Researcher: The target is an AlpA family transcriptional regulator from Enterobacterales.

Target sequence: MVTSNQPPAQDYPTLEDSIMTKNISLLDNQLVDMRFITKLTGLTDKWFYKLIKDELFPKPIKLGRSSRWKKSEVELWLQQRIADSRGH

Starting minibinder sequence: ESQMNRIVRVLVQYFQIALRRLQRAKRAGGGRLSHAQRRSVRNALKMAEPLRDEIIENNGAPELLRQIEEAIREFRRLLQ

Predicted structure:
């Protein structure tokens, strides 16, 4: 079904659409950096680093001088906030 | 609407629901919160106060700024 007659996606998915579509990708081991996180949310790295220090955001995977996160962990963190914002 | 404003709106709603639940818990506890509940208030403040600063610095929607400032005031009141 995913590979069948579906037209190519030319639209820019919303934040909610991106998270909903990527629920299946929670088992994906793809790593992302802070640039991905700031682009996804529109918030700055300063805010996320404050949350990381206070253990309110997923801990980074350290690759030498670089920090990476599992994409699934970032998306789950957002999904939980979205779900809670709707009274779940 | 900007991407920042969309995610800030989600987070403000998250704070407002958390606030309502903690206010109810305080009333049910005879005006007291448990240690875990007080930690939840402090964690909400650690997220909300720097988010307010983000909204100011990046010219976020004035309504979102008012809402997060009110939530911060109410969270602080819960710790009194």
């Amino acid at each position: 079904m995913v590979t069948s007659n579906q037209p190519p996606a030319q639209d820019y998915p919303t934040l909610e659409d991106s998270i909903m579509t990527k629920n299946i990708s929670l088992l994906d081991n793809q790593l992302v950096d802070m640039r991905f996180i700031t682009k996804l949310t529109g918030l700055t790295d300063k805010w996320f680093y404050k949350l990381i220090k206070d253990e309110l955001f997923p801990k980074p995977i350290k690759l030498g001088r670089s920090s990476r996160w599992k994409k699934s962990e970032v998306e789950l963190w957002l999904q939980q906030r979205i779900a809670d914002s709707r009274g779940h | 609407e900007s991407q920042m404003n969309r995610i800030v709106r989600v987070l403000v709603q998250y704070f407002q629901i958390a606030l309502r639940r903690l206010q109810r818990a305080k009333r049910a506890g005879g005006g007291r919160l448990s240690h875990a509940q007080r930690r939840s208030v402090r964690n909400a403040l650690k997220m909300a106060e720097p988010l307010r600063d983000e909204i100011i610095e990046n010219n976020g929607a004035p309504e979102l700024l008012r809402q997060i400032e009110e939530a911060i005031r109410e969270f602080r009141r819960l710790l009194q």

Modeller: All structures and outcomes here are computed predictions, untested by experiment.

Researcher: The first round is M47L, in the binder's second helix. What does the methionine touch, and how does leucine fare?

Modeller: M47 rests against target L51, L56 and W77, and its backbone hydrogen-bonds to target W47. Predicted binding is far weaker with leucine. No reliable bound arrangement emerges, so the reason is an inference: a branched side chain may not fit where slender, flexible methionine does. The start remains the working design.

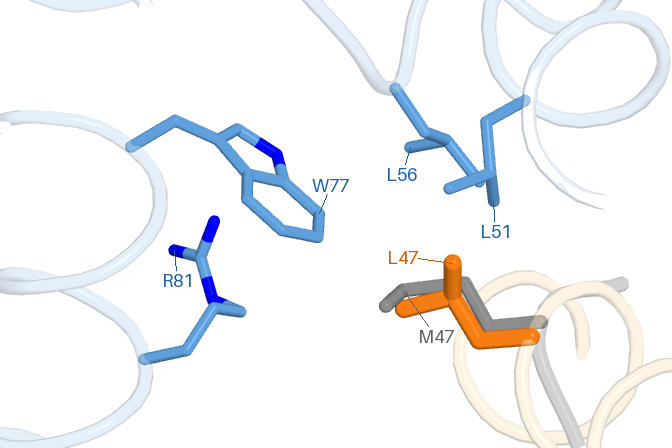
M47L beside target L51, L56, W77 and R81, with the old side chain in gray, the new one in orange and target residues in blue. Each close-up shows one of several predicted models, with close polar atoms joined by dashes; a bond that most other predictions lack is treated as absent in the text.

Researcher: What about I7L, in the first helix?

Modeller: I7 lies against target T41. The edit is predicted to be strongly deleterious, and the binder cannot be placed with confidence. Since the two side chains are isomers, shape probably matters here beyond size and hydrophobicity. I7 stays.

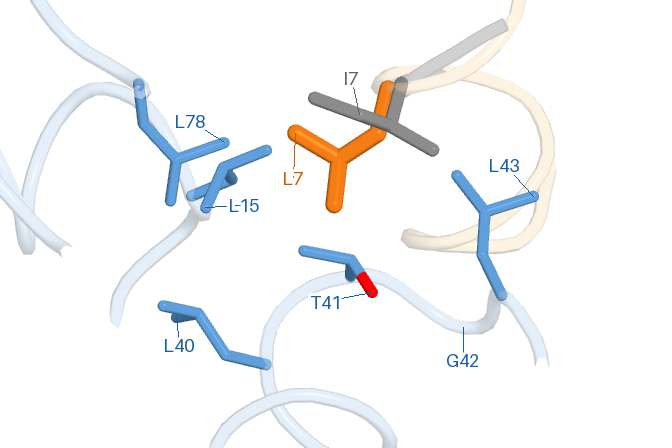
I7L laid onto the earlier design's pose, near target L40, T41, L43 and L78.

Researcher: Next comes Q13R/E57D, one edit in each of those helices.

Modeller: Q13 touches target S85, while E57 has no steady partner. Predicted binding is much stronger, and this becomes the working design. R13 still touches target S85, D57 makes no steady contact, and binder E54 loses a hydrogen bond to the backbone of target T44. These contacts don't explain the gain, and neither edit can be credited alone.

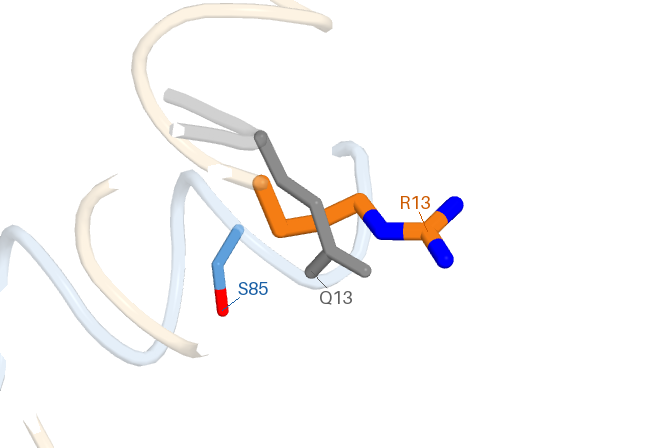
Q13R next to target S85.

Researcher: How does L11H/K46R compare with that?

Modeller: In the first helix, L11 sits against target W47 and R81; in the second, binder K46 meets target D54. The pair is predicted to weaken binding greatly and is dropped. Both new residues keep those partners, but binder Y14 loses target R81 and binder M47 loses target W77, although some packing appears elsewhere. Polar histidine may suit the tryptophan surface less well than leucine, though the arginine could also contribute.

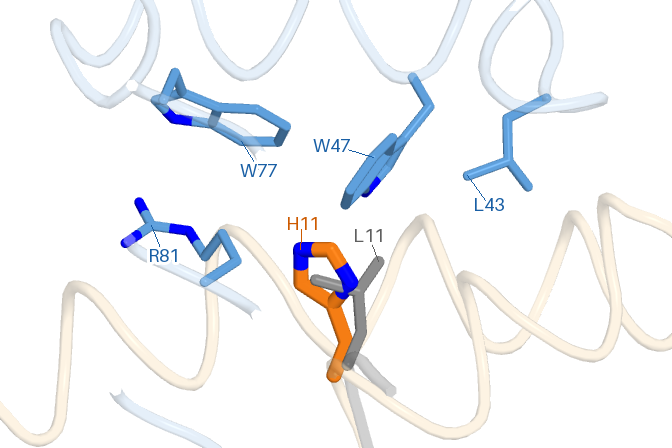
L11H among target L43, W47, W77 and R81.

Researcher: And Q3V/Y14E, both in the first helix?

Modeller: Q3 hydrogen-bonds to the backbone of target L40 and touches target T41. Y14 lies across target R81, D84 and S85. Predicted binding is much weaker, with no dependable pose, so neither edit is kept. Valine's side chain cannot form that hydrogen bond, and glutamate replaces a broad ring with a negative charge near target D84. Either could be responsible.

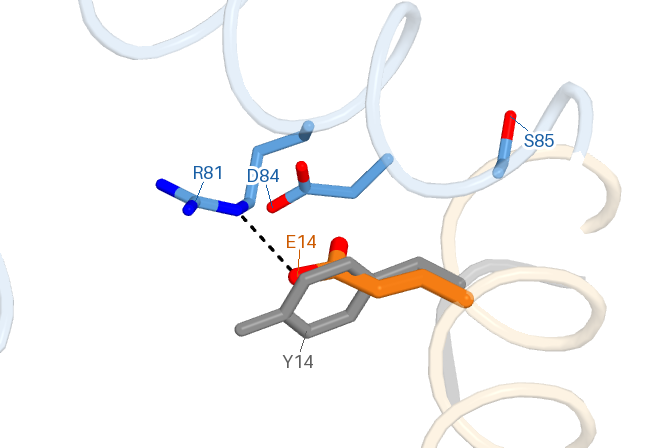
Y14E beside target R81, D84 and S85.

Researcher: Binder L51, in the second helix, contacts target L43 and W47. What does L51I do?

Modeller: It is predicted to be highly deleterious, and leucine stays. The modelled complex becomes uncertain. Isoleucine branches closer to the backbone, which may spoil the fit against this hydrophobic patch, and it is also less favorable in a helix.

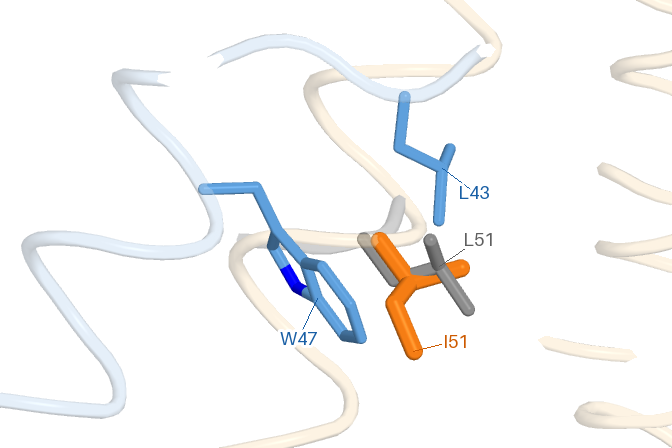
L51I laid onto the earlier design's pose, beside target L43 and W47.

Researcher: What happens with R21Q, further along the first helix?

Modeller: R21 only grazes target H88. Predicted binding is weaker with glutamine, so the edit is set aside. Q21 has no steady target contact, and so small a contact change says little about the cause. Arginine's reach or charge may help at the rim of the interface.

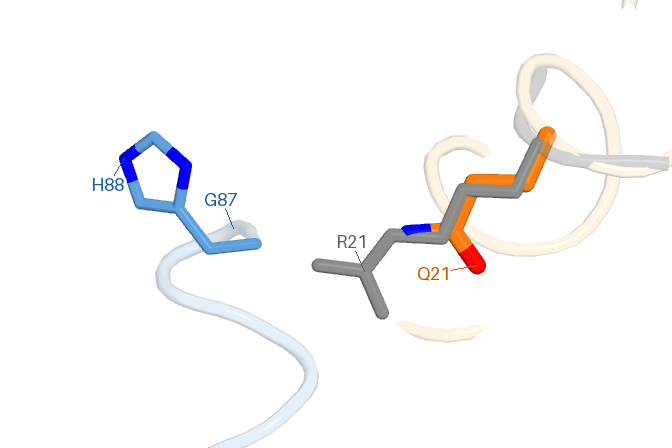
R21Q near target G87 and H88.

Researcher: The next round is E1M/E54M. Where do those glutamates sit?

Modeller: E1, in the loop at the binder's start, has no regular partner. E54, in the second helix, hydrogen-bonds to target T44 and leans on target T44 and W47. The edits are predicted to weaken binding and are not kept. M1 also lacks a partner, while M54 touches target L43 and T44 without the hydrogen bond. Target L43 gains contact with binder I7 but loses binder L51. The new packing probably fails to replace the polar interaction.

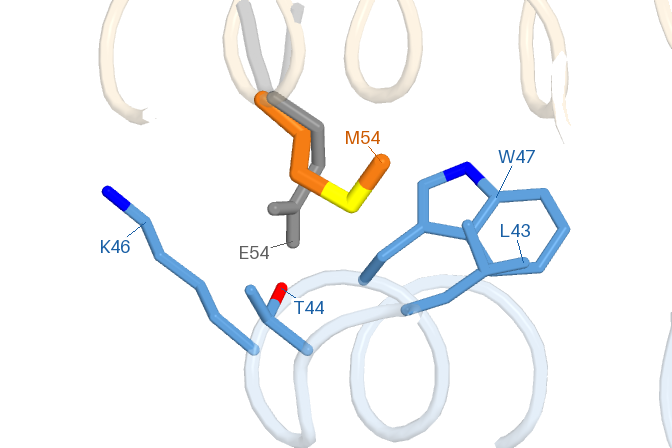
E54M among target L43, T44, K46 and W47.

Researcher: How about Q3N/Q16R in the first helix?

Modeller: Q3 bonds to the backbone of target L40 and touches target T41; Q16 has no steady contact. This pair is predicted to be deleterious, leaving the working design unchanged. N3 keeps the hydrogen bond but loses target T41, and R16 finds no partner. The shorter amide may cover less surface, though an effect of the added charge can't be excluded.

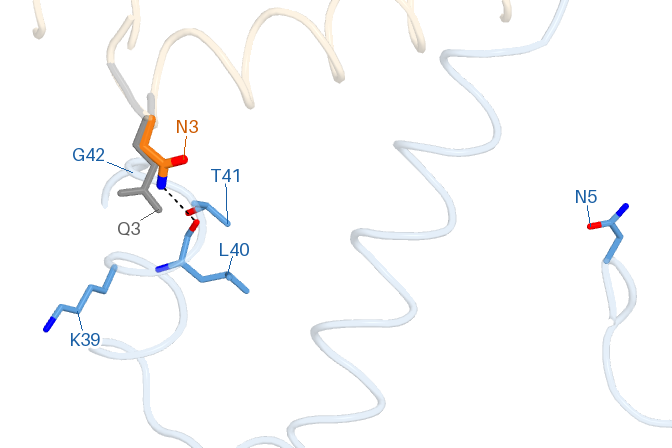
Q3N near target K39, L40, T41 and G42.

Researcher: What does L51E/E54M do to the second helix's hold on the target?

Modeller: Binder L51 covers target L43 and W47, while E54 contacts target W47 and hydrogen-bonds to target T44. Predicted binding is far weaker, no trustworthy pose results, and the pair is discarded. The other variant carrying E54M suffers less, which suggests that a carboxylate against the hydrophobic patch adds to the cost.

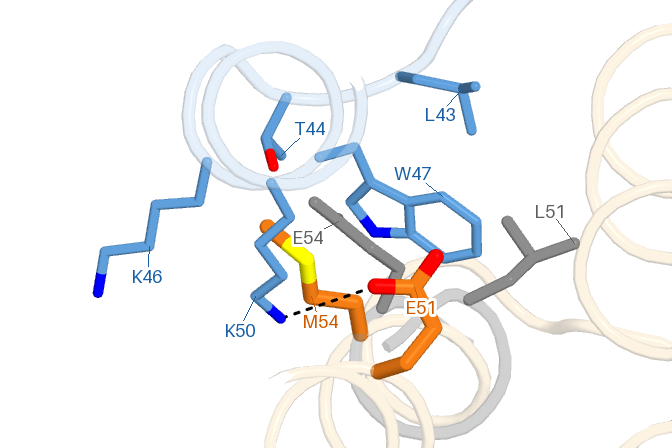
L51E and E54M with target L43, T44, K46, W47 and K50.

Researcher: Next is I17N, in the first helix.

Modeller: In the working design, I17 touches target G87, near the end of that chain. Asparagine is predicted to strengthen binding and is carried forward. N17 hydrogen-bonds to the backbone of target D84 and S85; elsewhere, binder I7 gains target L43 and binder M4 loses target G42. The end of a helix exposes backbone carbonyls, which likely suit an amide better than a hydrocarbon.

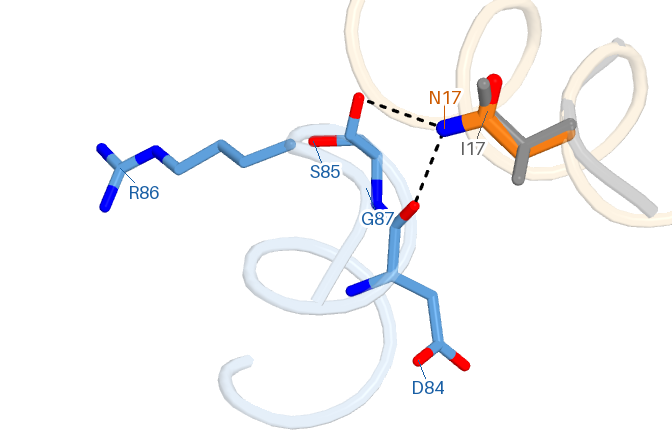
I17N beside target D84, S85, R86 and G87.

Researcher: With N17 in place, what about M4A/I7F?

Modeller: M4 now only brushes target T41, G42 and L43, while I7 sits on target T41 and L43. The combination is predicted to be neutral, so the working design stands. A4 touches target G42, and F7 keeps isoleucine's partners while reaching target L78. Binder N17 and E54 gain hydrogen bonds to the target backbone, though E54 loses target W47. The edits might offset each other, or each might matter little.

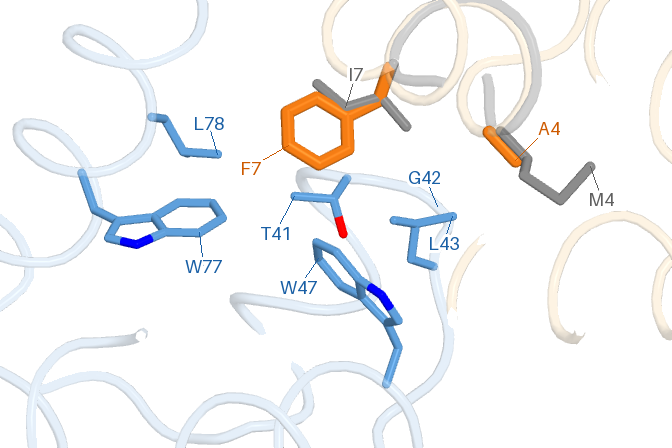
M4A and I7F near target T41, G42, L43 and L78.

Researcher: And Y14D/N43V?

Modeller: Y14 spans target R81, D84 and S85, and N43, in the second helix, touches target L56. Predicted binding is weaker, and both edits are left behind. V43 keeps its partner. D14 forms a salt bridge with target R81 but sits close to the like charge of target D84. Packing also shifts elsewhere, with binder M47 losing target W77. Repulsion and loss of the ring may outweigh the salt bridge, although valine's share is unknown.

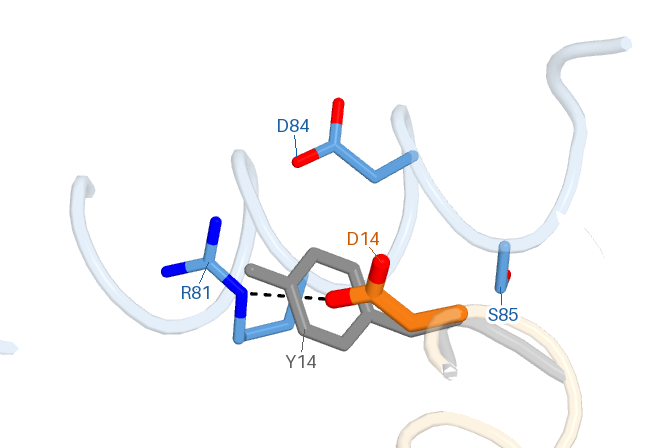
Y14D with target R81, D84 and S85.

Researcher: M4W/Y14K puts a positive charge at that same position 14. How does it fare?

Modeller: It replaces the tyrosine on target R81, D84 and S85, plus the methionine skimming target T41 to L43. The pair is predicted to weaken binding sharply and is rejected. Without a reliable pose the cause is uncertain: lysine may be repelled by target R81, and tryptophan may be too bulky beside the target's loop.

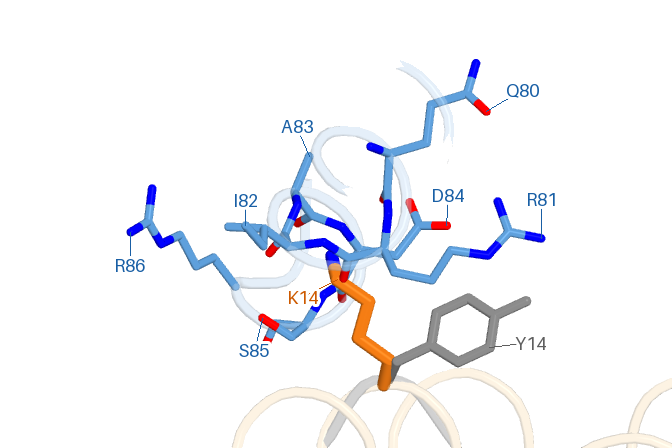
Y14K laid onto the earlier design's pose, near target R81, D84 and S85.

Researcher: What about Q3G/I7K?

Modeller: Q3 now hydrogen-bonds to the backbone of target K39 and L40 and touches target T41 and G42. I7 meets target T41 and L43. These edits are predicted to be severely deleterious and are not adopted. The binder has no clear placement. Glycine removes the bonding side chain and may loosen the helix, while lysine brings a charge to a largely nonpolar surface.

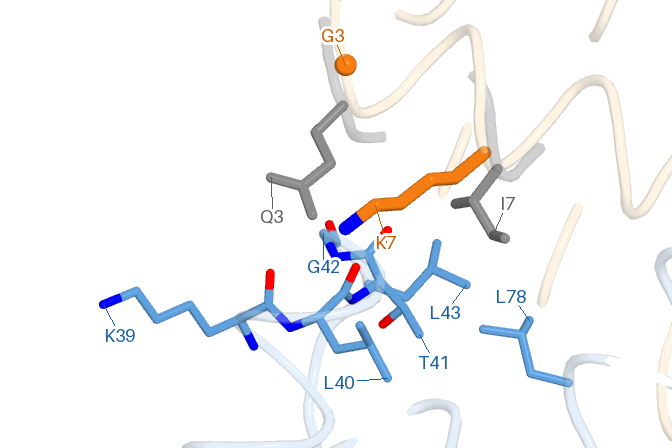
Q3G and I7K laid onto the earlier design's pose, near target K39, L40, T41, G42 and L43.

Researcher: Then comes I7M/H35R.

Modeller: I7 again starts on target T41 and L43, and H35, in the second helix, has no steady contact. The pair is predicted to be beneficial and joins the working design. M7 keeps both partners and adds target L78, while R35 has none. Binder N17 gains target H88 and a hydrogen bond to the backbone of target G87. Binder E54 gains one to the backbone of target T44 but loses target W47. Flexible methionine may let the binder seat better, though this round doesn't separate it from R35.

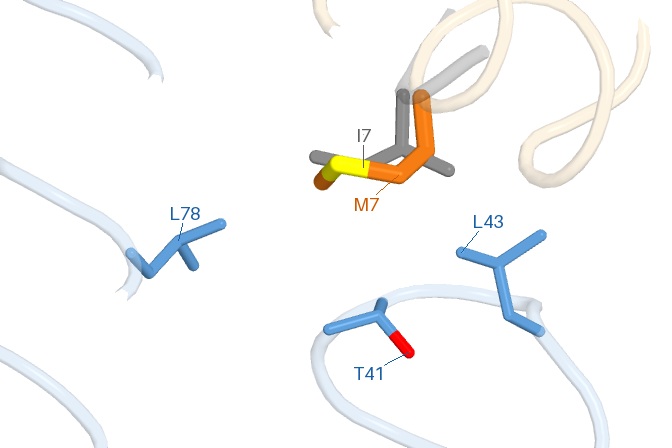
I7M among target T41, L43 and L78.

Researcher: What does an aromatic ring do in M47F?

Modeller: M47 still nestles among target L51, L56 and W77, with its backbone bonded to target W47. With phenylalanine, predicted binding is much weaker, so methionine stays. F47 keeps the packing partners but lacks the hydrogen bond. Binder P50 also loses target W47, and binder N17 loses target G87 and H88. The rigid ring may nudge the binder out of position. Together with M47L, this suggests a pocket that is selective for shape.

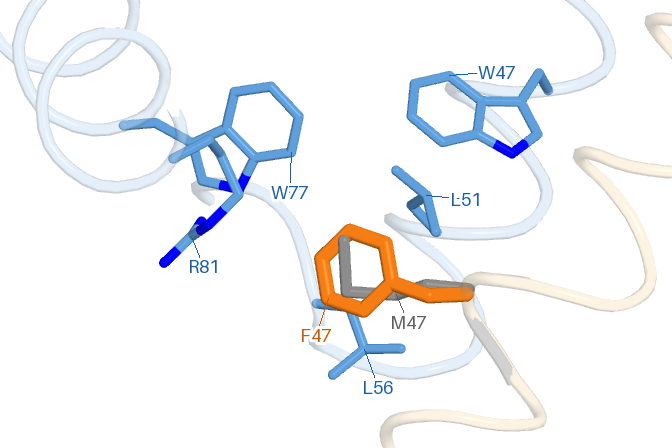
M47F among target W47, L51, L56, W77 and R81.

Researcher: Binder M7 touches target T41, L43 and L78. How does M7L compare?

Modeller: Leucine is predicted to weaken binding, and M7 is retained. L7 has the same partners, but binder N17 and E54 lose their hydrogen bonds to the backbone of target G87 and T44, respectively, despite some added packing by binder M4 and E54. With R35 unchanged, this isolates a preference for methionine over leucine. Reaching target L78 seems insufficient; how the side chain seats the helix may matter more.

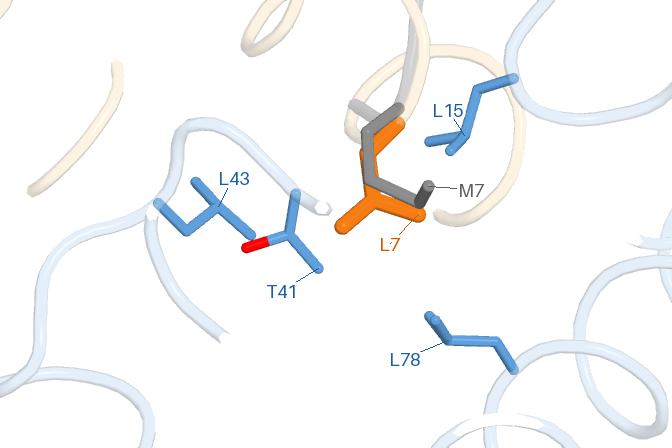
M7L with the old binder laid onto the new pose, near target L15, T41, L43 and L78.

Researcher: And N58Y, in the second helix?

Modeller: N58 makes only glancing contact with target T44. Tyrosine is predicted to be strongly deleterious and is not kept. There is no dependable pose to explain why, but a large ring may lack room at this edge or disturb the binder's own fold.

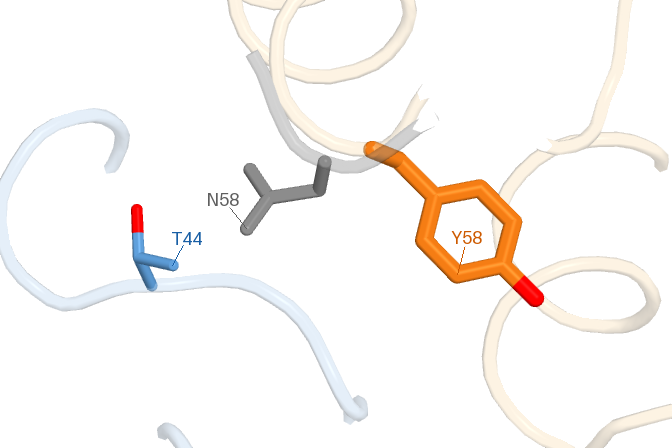
N58Y laid onto the earlier design's pose, beside target T44.

Researcher: Which design is best overall?

Modeller: It is the one carrying I7M/Q13R/I17N/H35R/E57D. Its predicted binding is far stronger than the start's, and its interface is modelled with confidence.

Final sequence: ESQMNRMVRVLVRYFQNALRRLQRAKRAGGGRLSRAQRRSVRNALKMAEPLRDEIIDNNGAPELLRQIEEAIREFRRLLQ

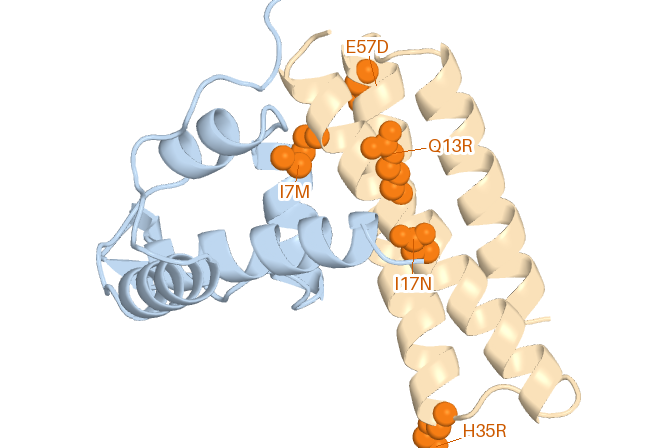
The whole final complex, with the target in pale blue, the binder in pale orange and side chains that differ from the start as orange spheres.

Researcher: So what does this target want from a binder?

Modeller: The predictions favor a hydrophobic center with closely fitted shapes: binder M47 against target L51, L56 and W77, binder L51 on target L43 and W47, binder L11 on target W47 and R81, and binder M7 on target T41, L43 and L78. Beside these, binder Y14 lays an uncharged ring across target R81, D84 and S85.

Around that center, they favor polar side chains that reach the target's backbone: binder Q3 to target K39 and L40, binder N17 to target D84, S85 and G87, and binder E54 to target T44. Binder R13 and D57 are favored as a pair, and in the final model D57 forms a salt bridge with target K46. Arginine is also preferred to glutamine at binder position 21.

On the binder, the predictions argue against leucine or phenylalanine at 47, isoleucine at 51, leucine at 7 and tyrosine at 58. With less certainty, because those edits come in pairs, they also disfavor charges at 7, 14 or 51, histidine at 11, shorter side chains at 3 and methionine at 54. Even a swap between similar hydrophobic residues can carry a large predicted cost on this surface.